Scientist: The target is a DUF4440 domain-containing protein from Siphonobacter: MQVIEEILQHEERLRLAMIQSNVEMLDALVSDDVIVTDPAGYLLTKADDLAAHQSGQLRIESITPQEVKIKVLLETAIVFALMKLKVWVAEVAIEGLFRYTRVWHYSENRWQIVAAHISQAEEN

The starting nanobody, numbered sequentially, is: QVQLVESGGGLVRPGGSLRLSCAASGSTISFMHMGWYRQAPGKQRELVARISRGGSTNYADSVKGRFTISRDNAKNAVYLQMNSLKPEDTAVYYCNAAISYDVYAEYWGQGTQVTVSS

Computed backbone of the complex, before any changes:
């Protein structure tokens, strides 16, 4: 229960950091060894993930949570988030529904994201 | 608005080579994943080769060692070098561009015919 509240707080910090392109906060929340599977199925590093925000290529207008489920296993928390996003990538506008699976791991007295998977979802 | 136009298809004998080109307009491809797909008559469209925005490549097993995908971001173009062509490579070849970050969108060309025949 306390862990779930901590993870929800971290998820909210992440959401705001993404909208604000707050690279300092993103750097703190994401492990140096993170592996992210992007919607196209490529494996990305932390540097790849941060570069989109650092370059200004990715501008997130809004992230609206639709569904959030959390599974806690000892020092690991797995978040399953269904999010509606409005985003600009360069001059291309994209709006849609996306499923995020994020793995948070507690070590060195903090929670960090160590793995993530992003997929496109469909609305009915 | 992203548009993709393929060229370089045609008729070639078995063992021959072709180079396909995909010219992109409406946006730079530097932040996009690019790929080549093909569809033979009566079959589903299948991945042939893809190249990430960072340059990492992936190939279908059936073309590995024979086909090479490359990108030239300065020219806003993607290429498929096809060597040692076989009759089973006969298909319409499509260029694909994907924006893939926290979100996803993709764009397709109209295709170019490749025919490998005696």
């Amino acid at each position: 229960m306390q862990v779930i509240e901590e993870i929800l707080q971290h998820e909210e910090r992440l959401r705001l950091a993404m909208i604000q392109s707050n690279v300092e906060m993103l750097d703190a929340l994401v492990s140096d060894d993170v592996i992210v599977t992007d919607p196209a199925g490529y494996l990305l590093t932390k540097a790849d993930d941060l570069a989109a925000h650092q370059s200004g290529q990715l501008r997130i207008e809004s992230i609206t949570p639709q569904e959030v489920k959390i599974k806690v296993l000892l020092e690991t928390a797995i978040v399953f988030a269904l999010m509606k996003l409005k985003v600009w990538v360069a001059e291309v506008a994209i709006e849609g529904l996306f499923r995020y699976t994020r793995v948070w791991h507690y070590s060195e007295n903090r929670w960090q994201i160590v793995a993530a998977h992003i997929s496109q979802a469909e609305e009915n | 608005q992203v548009q993709l136009v393929e060229s370089g298809g045609g008729l070639v004998r078995p063992g021959g080579s072709l180079r396909l080109s995909c010219a992109a307009s409406g946006s730079t491809i530097s932040f996009m994943h690019m790929g080549w797909y093909r569809q033979a008559p009566g079959k589903q469209r299948e991945l042939v080769a893809r190249i990430s925005r960072g340059g990492s490549t992936n190939y279908a097993d059936s073309v590995k060692g024979r086909f090479t995908i490359s990108r030239d971001n300065a020219k806003n173009a993607v290429y498929l070098q096809m060597n040692s062509l076989k009759p089973e490579d006969t298909a319409v070849y499509y260029c694909n561009a994907a924006i893939s970050y926290d979100v996803y969108a993709e764009y397709w060309g109209q295709g170019t015919q490749v025919t490998v025949s005696s």

Colleague: All structures and outcomes here come from computational predictions of the interface, not from measurements.

Scientist: Take I51V/Y104F. The binder's I51, in CDR2, grazes target Y42, and its Y104, in CDR3, rests on target P39 and A40. Does this mutant hold the target more tightly?

Colleague: Seemingly not; its predicted grip stays similar. Both replacements keep those contacts, suggesting the hydroxyl at 104 is dispensable. The starting design remains the incumbent.

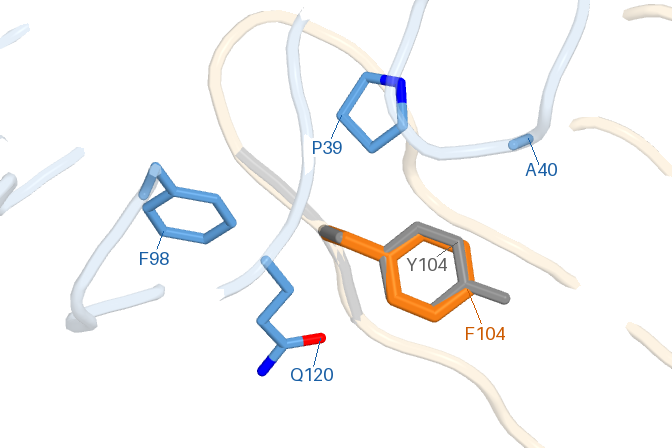
Y104F beside target P39 and A40, with the old side chain gray, the new one orange and target residues blue. The close-ups each come from a single predicted structure, whose polar contacts are dashed; the description keeps to bonds found in a majority of the models.

Scientist: In CDR1, H33 hydrogen-bonds to target D38 and leans on Y42. In CDR3, D102 touches target M18 and Y100, bonding to the latter through its backbone. What's H33R/D102Y likely to do to binding?

Colleague: Likely diminish it. No reliable pose emerges, and this pair alone can't tell us which change is responsible.

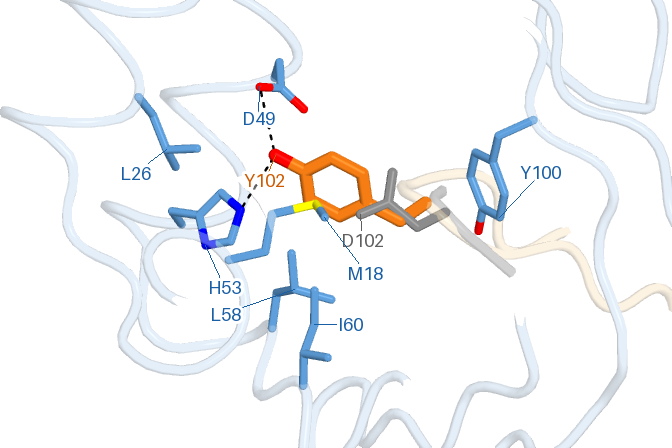
D102Y with target M18, D49, H53 and Y100.

Scientist: How does H33R alone, replacing that histidine by target D38 and Y42, fare against the incumbent?

Colleague: It fares far worse in the prediction, with no trustworthy placement. Arginine could pair with an aspartate, but may be too long here. This change could account for the previous loss.

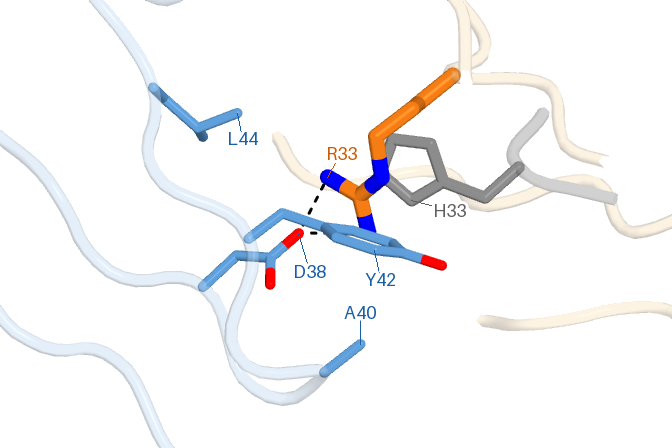
H33R with target D38 and Y42.

Scientist: The binder's V103, in CDR3, sits among target L85, V87, I94 and F98. Is V103L an improvement or a regression?

Colleague: A predicted regression, with an uncertain pose. Leucine is just as suited to greasy surroundings, so its shape may be the problem.

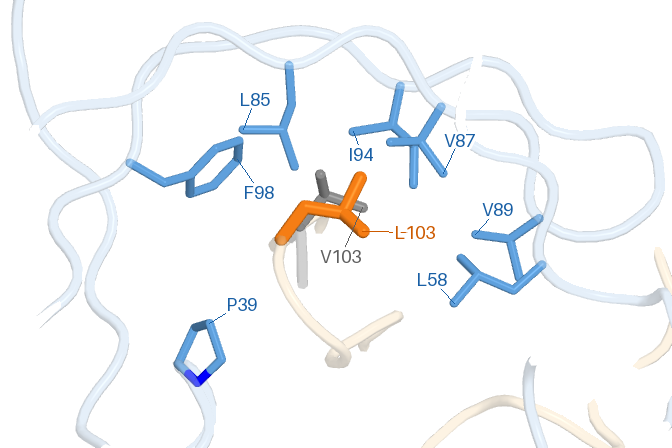
V103L among target L85, V87, I94 and F98.

Scientist: In CDR2, R53 only brushes target D38 and L44. True or false: R53D strengthens binding.

Colleague: False; predicted binding gets weaker, and the docking is unclear. Placing a negative charge near target D38 could cause repulsion.

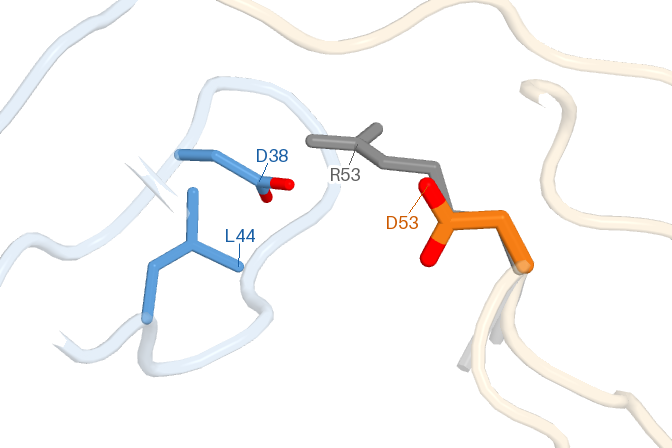
R53D near target D38 and L44.

Scientist: Also in CDR2, R50 hydrogen-bonds to the backbone of target A40 and lies against Y42. Is R50G a stronger binder?

Colleague: No, it's expected to bind about as well. Glycine makes no lasting contact, and the binder's S52 also leaves Y42. Apparently the arginine contributes little overall. The incumbent stands.

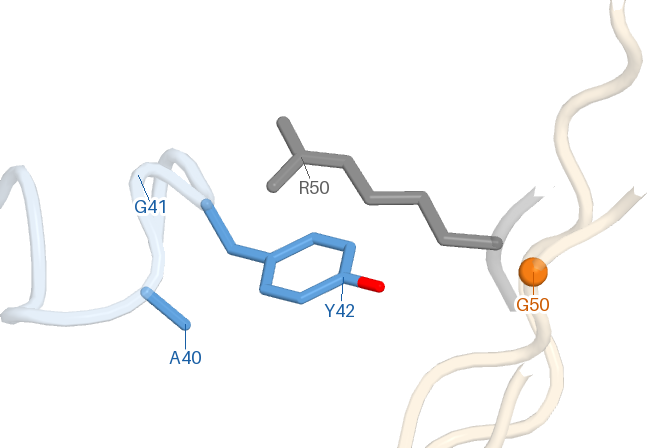
R50G beside target A40 and Y42.

Scientist: Does R50M, replacing that same arginine at target A40 and Y42, give a tighter hold?

Colleague: Seemingly yes, by prediction, and it becomes the incumbent. Methionine only skims Y42. The binder's S100 gains contact with A40, while H33 loses its bond to D38 and D102 its packing against target Y100. These contacts don't clearly explain the gain.

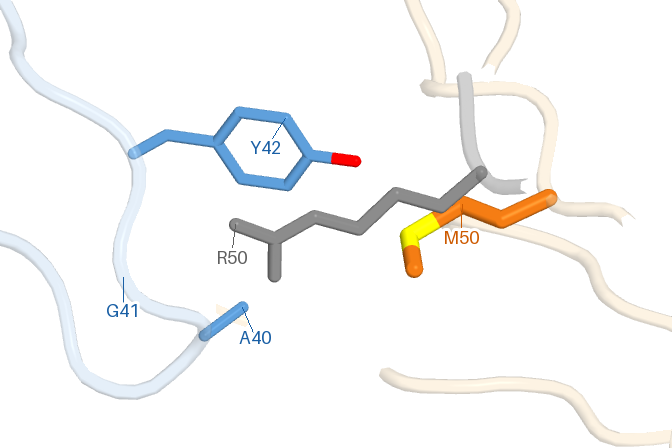
R50M beside target A40 and Y42.

Scientist: In CDR1, F31 lies against target V89 and A90. What's F31W likely to do to binding?

Colleague: Likely diminish it. Tryptophan keeps A90 but trades V89 for Q57, while the binder's M50 settles against Y42. Giving up a hydrophobic partner may be the cost in this setting.

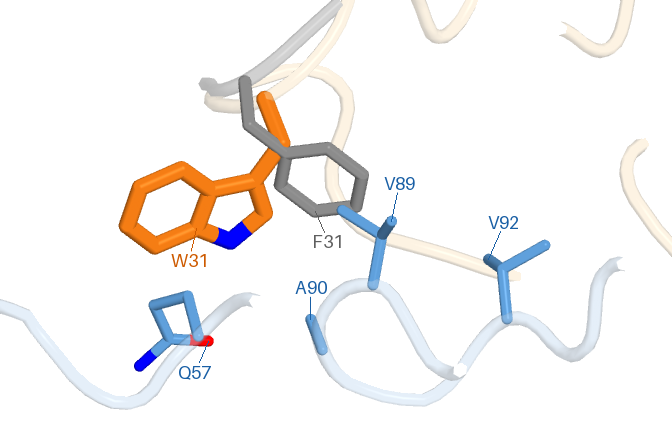
F31W with target Q57, V89 and A90.

Scientist: The binder's S100, in CDR3, hydrogen-bonds to target D38 and the A40 backbone. Neighbouring Y101 contacts target A52 and V89. How does S100D/Y101M fare?

Colleague: Far worse, as modelled, and without a dependable pose. Aspartate would put like charges together at D38, and methionine removes an aromatic ring. Either or both could be responsible.

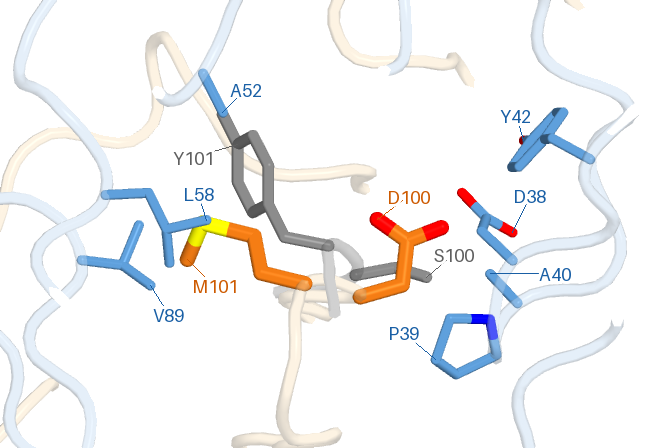
S100D/Y101M laid onto the earlier design's pose, with target D38, A40, A52 and V89.

Scientist: Back to the binder's Y104, resting on target P39 and A40. Is Y104V an improvement or a regression?

Colleague: A large predicted regression, with no convincing placement. Since phenylalanine was tolerated alongside I51V, the ring probably matters. Aromatic faces stack well on proline, and valine offers much less surface.

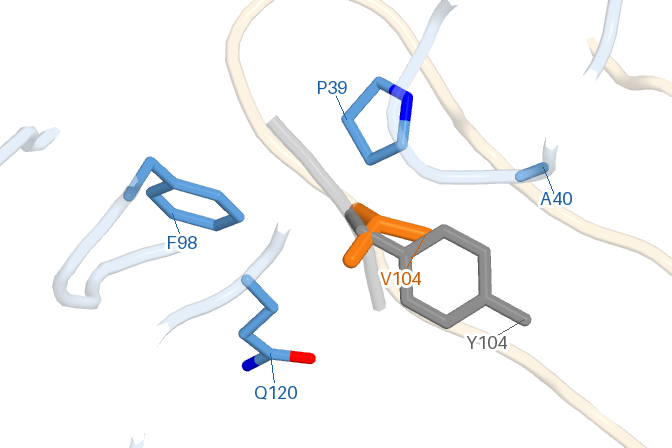
Y104V beside target P39 and A40.

Scientist: True or false: Y101K, replacing the binder's tyrosine against target A52 and V89, strengthens binding.

Colleague: False; computed binding gets far weaker, and the pose is unresolved. A charged lysine probably suits those nonpolar neighbours poorly. Both mutants that remove this ring do badly.

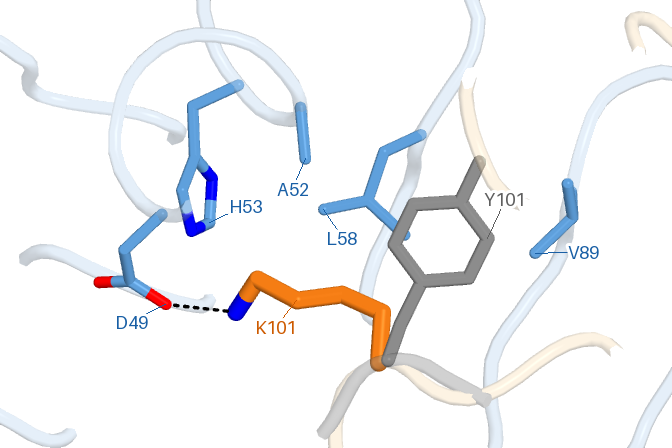
Y101K with target A52, L58 and V89.

Scientist: In CDR1, S27 lightly touches target V92, and in CDR2, S52 is listed among the starting contacts of target Y42. Is S27R/S52W a stronger binder?

Colleague: No, it's predicted to be much weaker, with no clear binding mode. Both changes replace a small side chain with a bulky one, so crowding is plausible, but I can't say at which site.

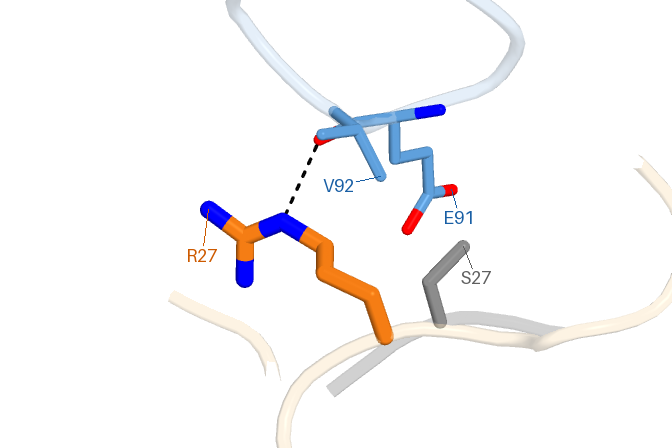
S27R near target E91 and V92.

Scientist: Return to the binder's V103, among target L85, V87, I94 and F98. Does V103F hold on more tightly?

Colleague: Seemingly yes; the modelled grip tightens, making it the incumbent. Phenylalanine keeps those partners and reaches L58 and V89, as the binder's I99 and Y101 let go of V89. Given leucine's result, a flat ring seems to fit this pocket in a way that added bulk alone doesn't.

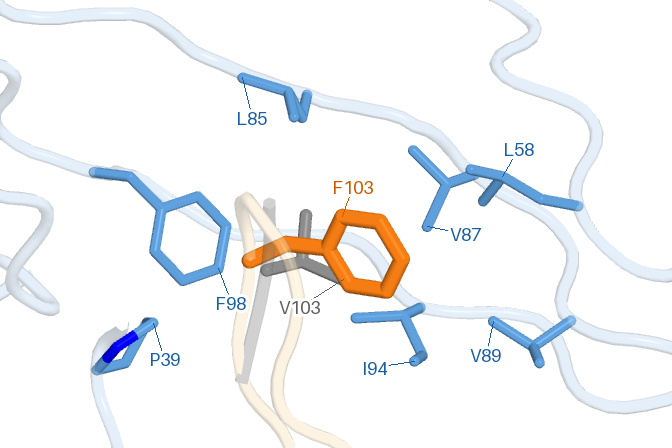
V103F among target L58, L85, V87, V89, I94 and F98.

Scientist: With the binder's F103 now in that pocket, what's F103Q likely to do to binding?

Colleague: Likely diminish it greatly, and no credible pose remains. Glutamine's amide needs hydrogen-bond partners, which these hydrophobic side chains can't supply.

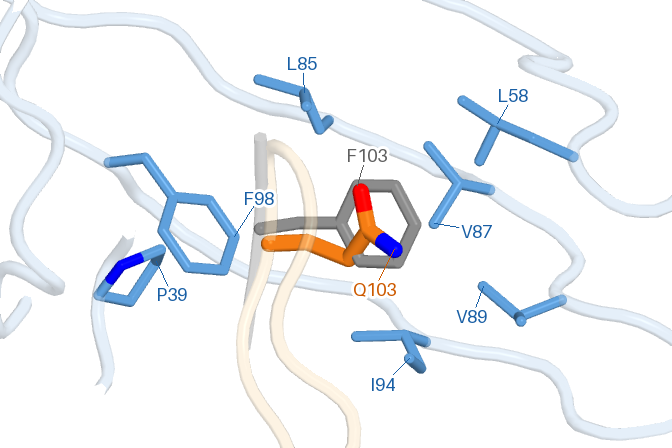
F103Q among target L58, L85, V87, V89, I94 and F98.

Scientist: The binder's F31 contacts target V89 and A90. Its D102 touches target M18, bonds through its backbone to target Y100 and sits near the like-charged D49. How does F31W/D102Y fare?

Colleague: It fares better in the prediction and becomes the incumbent. W31 meets target A52, Q57, L58 and V89, hydrogen-bonding to Q57. Y102 keeps the backbone bond, nestles against target M18, Y100 and I118, and hydrogen-bonds to D49 and H53. Elsewhere, the binder's S27 gains a bond to the A90 backbone, and Y104 leaves A40.

Trading charge repulsion for hydrogen bonds plausibly helps, and tryptophan now keeps V89, unlike before. But neither change is tested alone alongside F103, so the credit belongs to the pair.

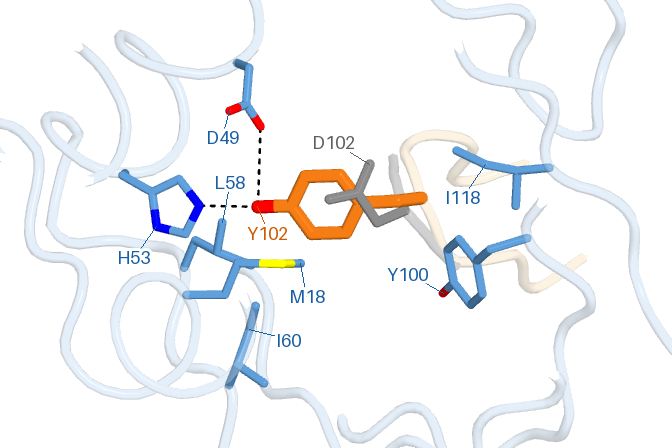
D102Y with target M18, D49, H53, Y100 and I118.

Scientist: The binder's S27 now hydrogen-bonds to the backbone of target A90. Is S27G an improvement or a regression?

Colleague: Neither; it's predicted to perform on par. Glycine loses the bond and just grazes target V92, which the binder's I99 now contacts. That bond appears dispensable or compensated for. The incumbent keeps its serine.

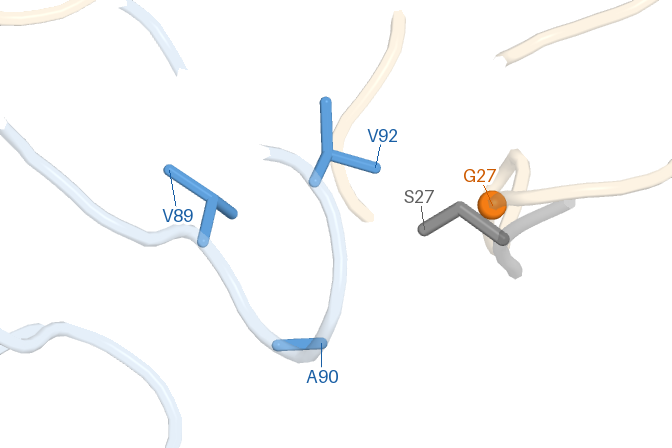
S27G near target V89, A90 and V92.

Scientist: Which design is best overall?

Colleague: The one carrying F31W/R50M/D102Y/V103F. It has a confidently modelled interface and is predicted to bind far better than the start: QVQLVESGGGLVRPGGSLRLSCAASGSTISWMHMGWYRQAPGKQRELVAMISRGGSTNYADSVKGRFTISRDNAKNAVYLQMNSLKPEDTAVYYCNAAISYYFYAEYWGQGTQVTVSS

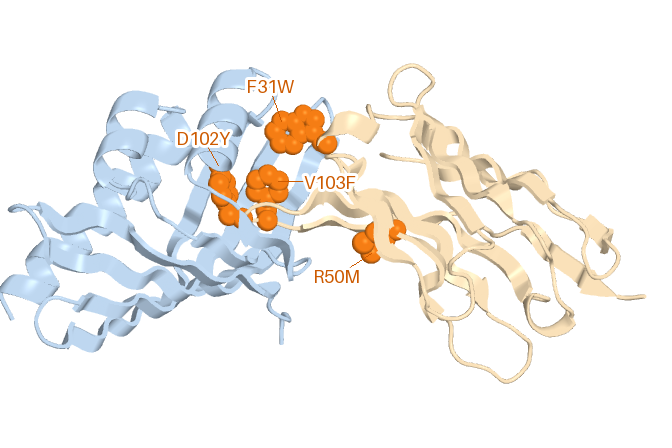
The final complex, with the target pale blue, the binder pale orange and side chains that differ from the start as orange spheres.

Scientist: What does this target want from a binder?

Colleague: The predictions favor an aromatic-rich CDR3. They prefer phenylalanine at binder position 103, in the target's hydrophobic pocket of L58, L85, V87, V89, I94 and F98. They also favor keeping rings at 101, against target A52, and at 104, against P39. Tyrosine at 102, bonding to target D49 and H53, is favored together with tryptophan at 31, beside Q57 and V89.

Around target D38, A40 and Y42, the best design keeps serine at binder positions 52 and 100 and histidine at 33, with methionine preferred at 50.

The predictions argue against acidic side chains near target D38 or D49, arginine at binder position 33, lysine at 101, leucine or glutamine at 103, valine at 104, and enlarging 27 and 52 together.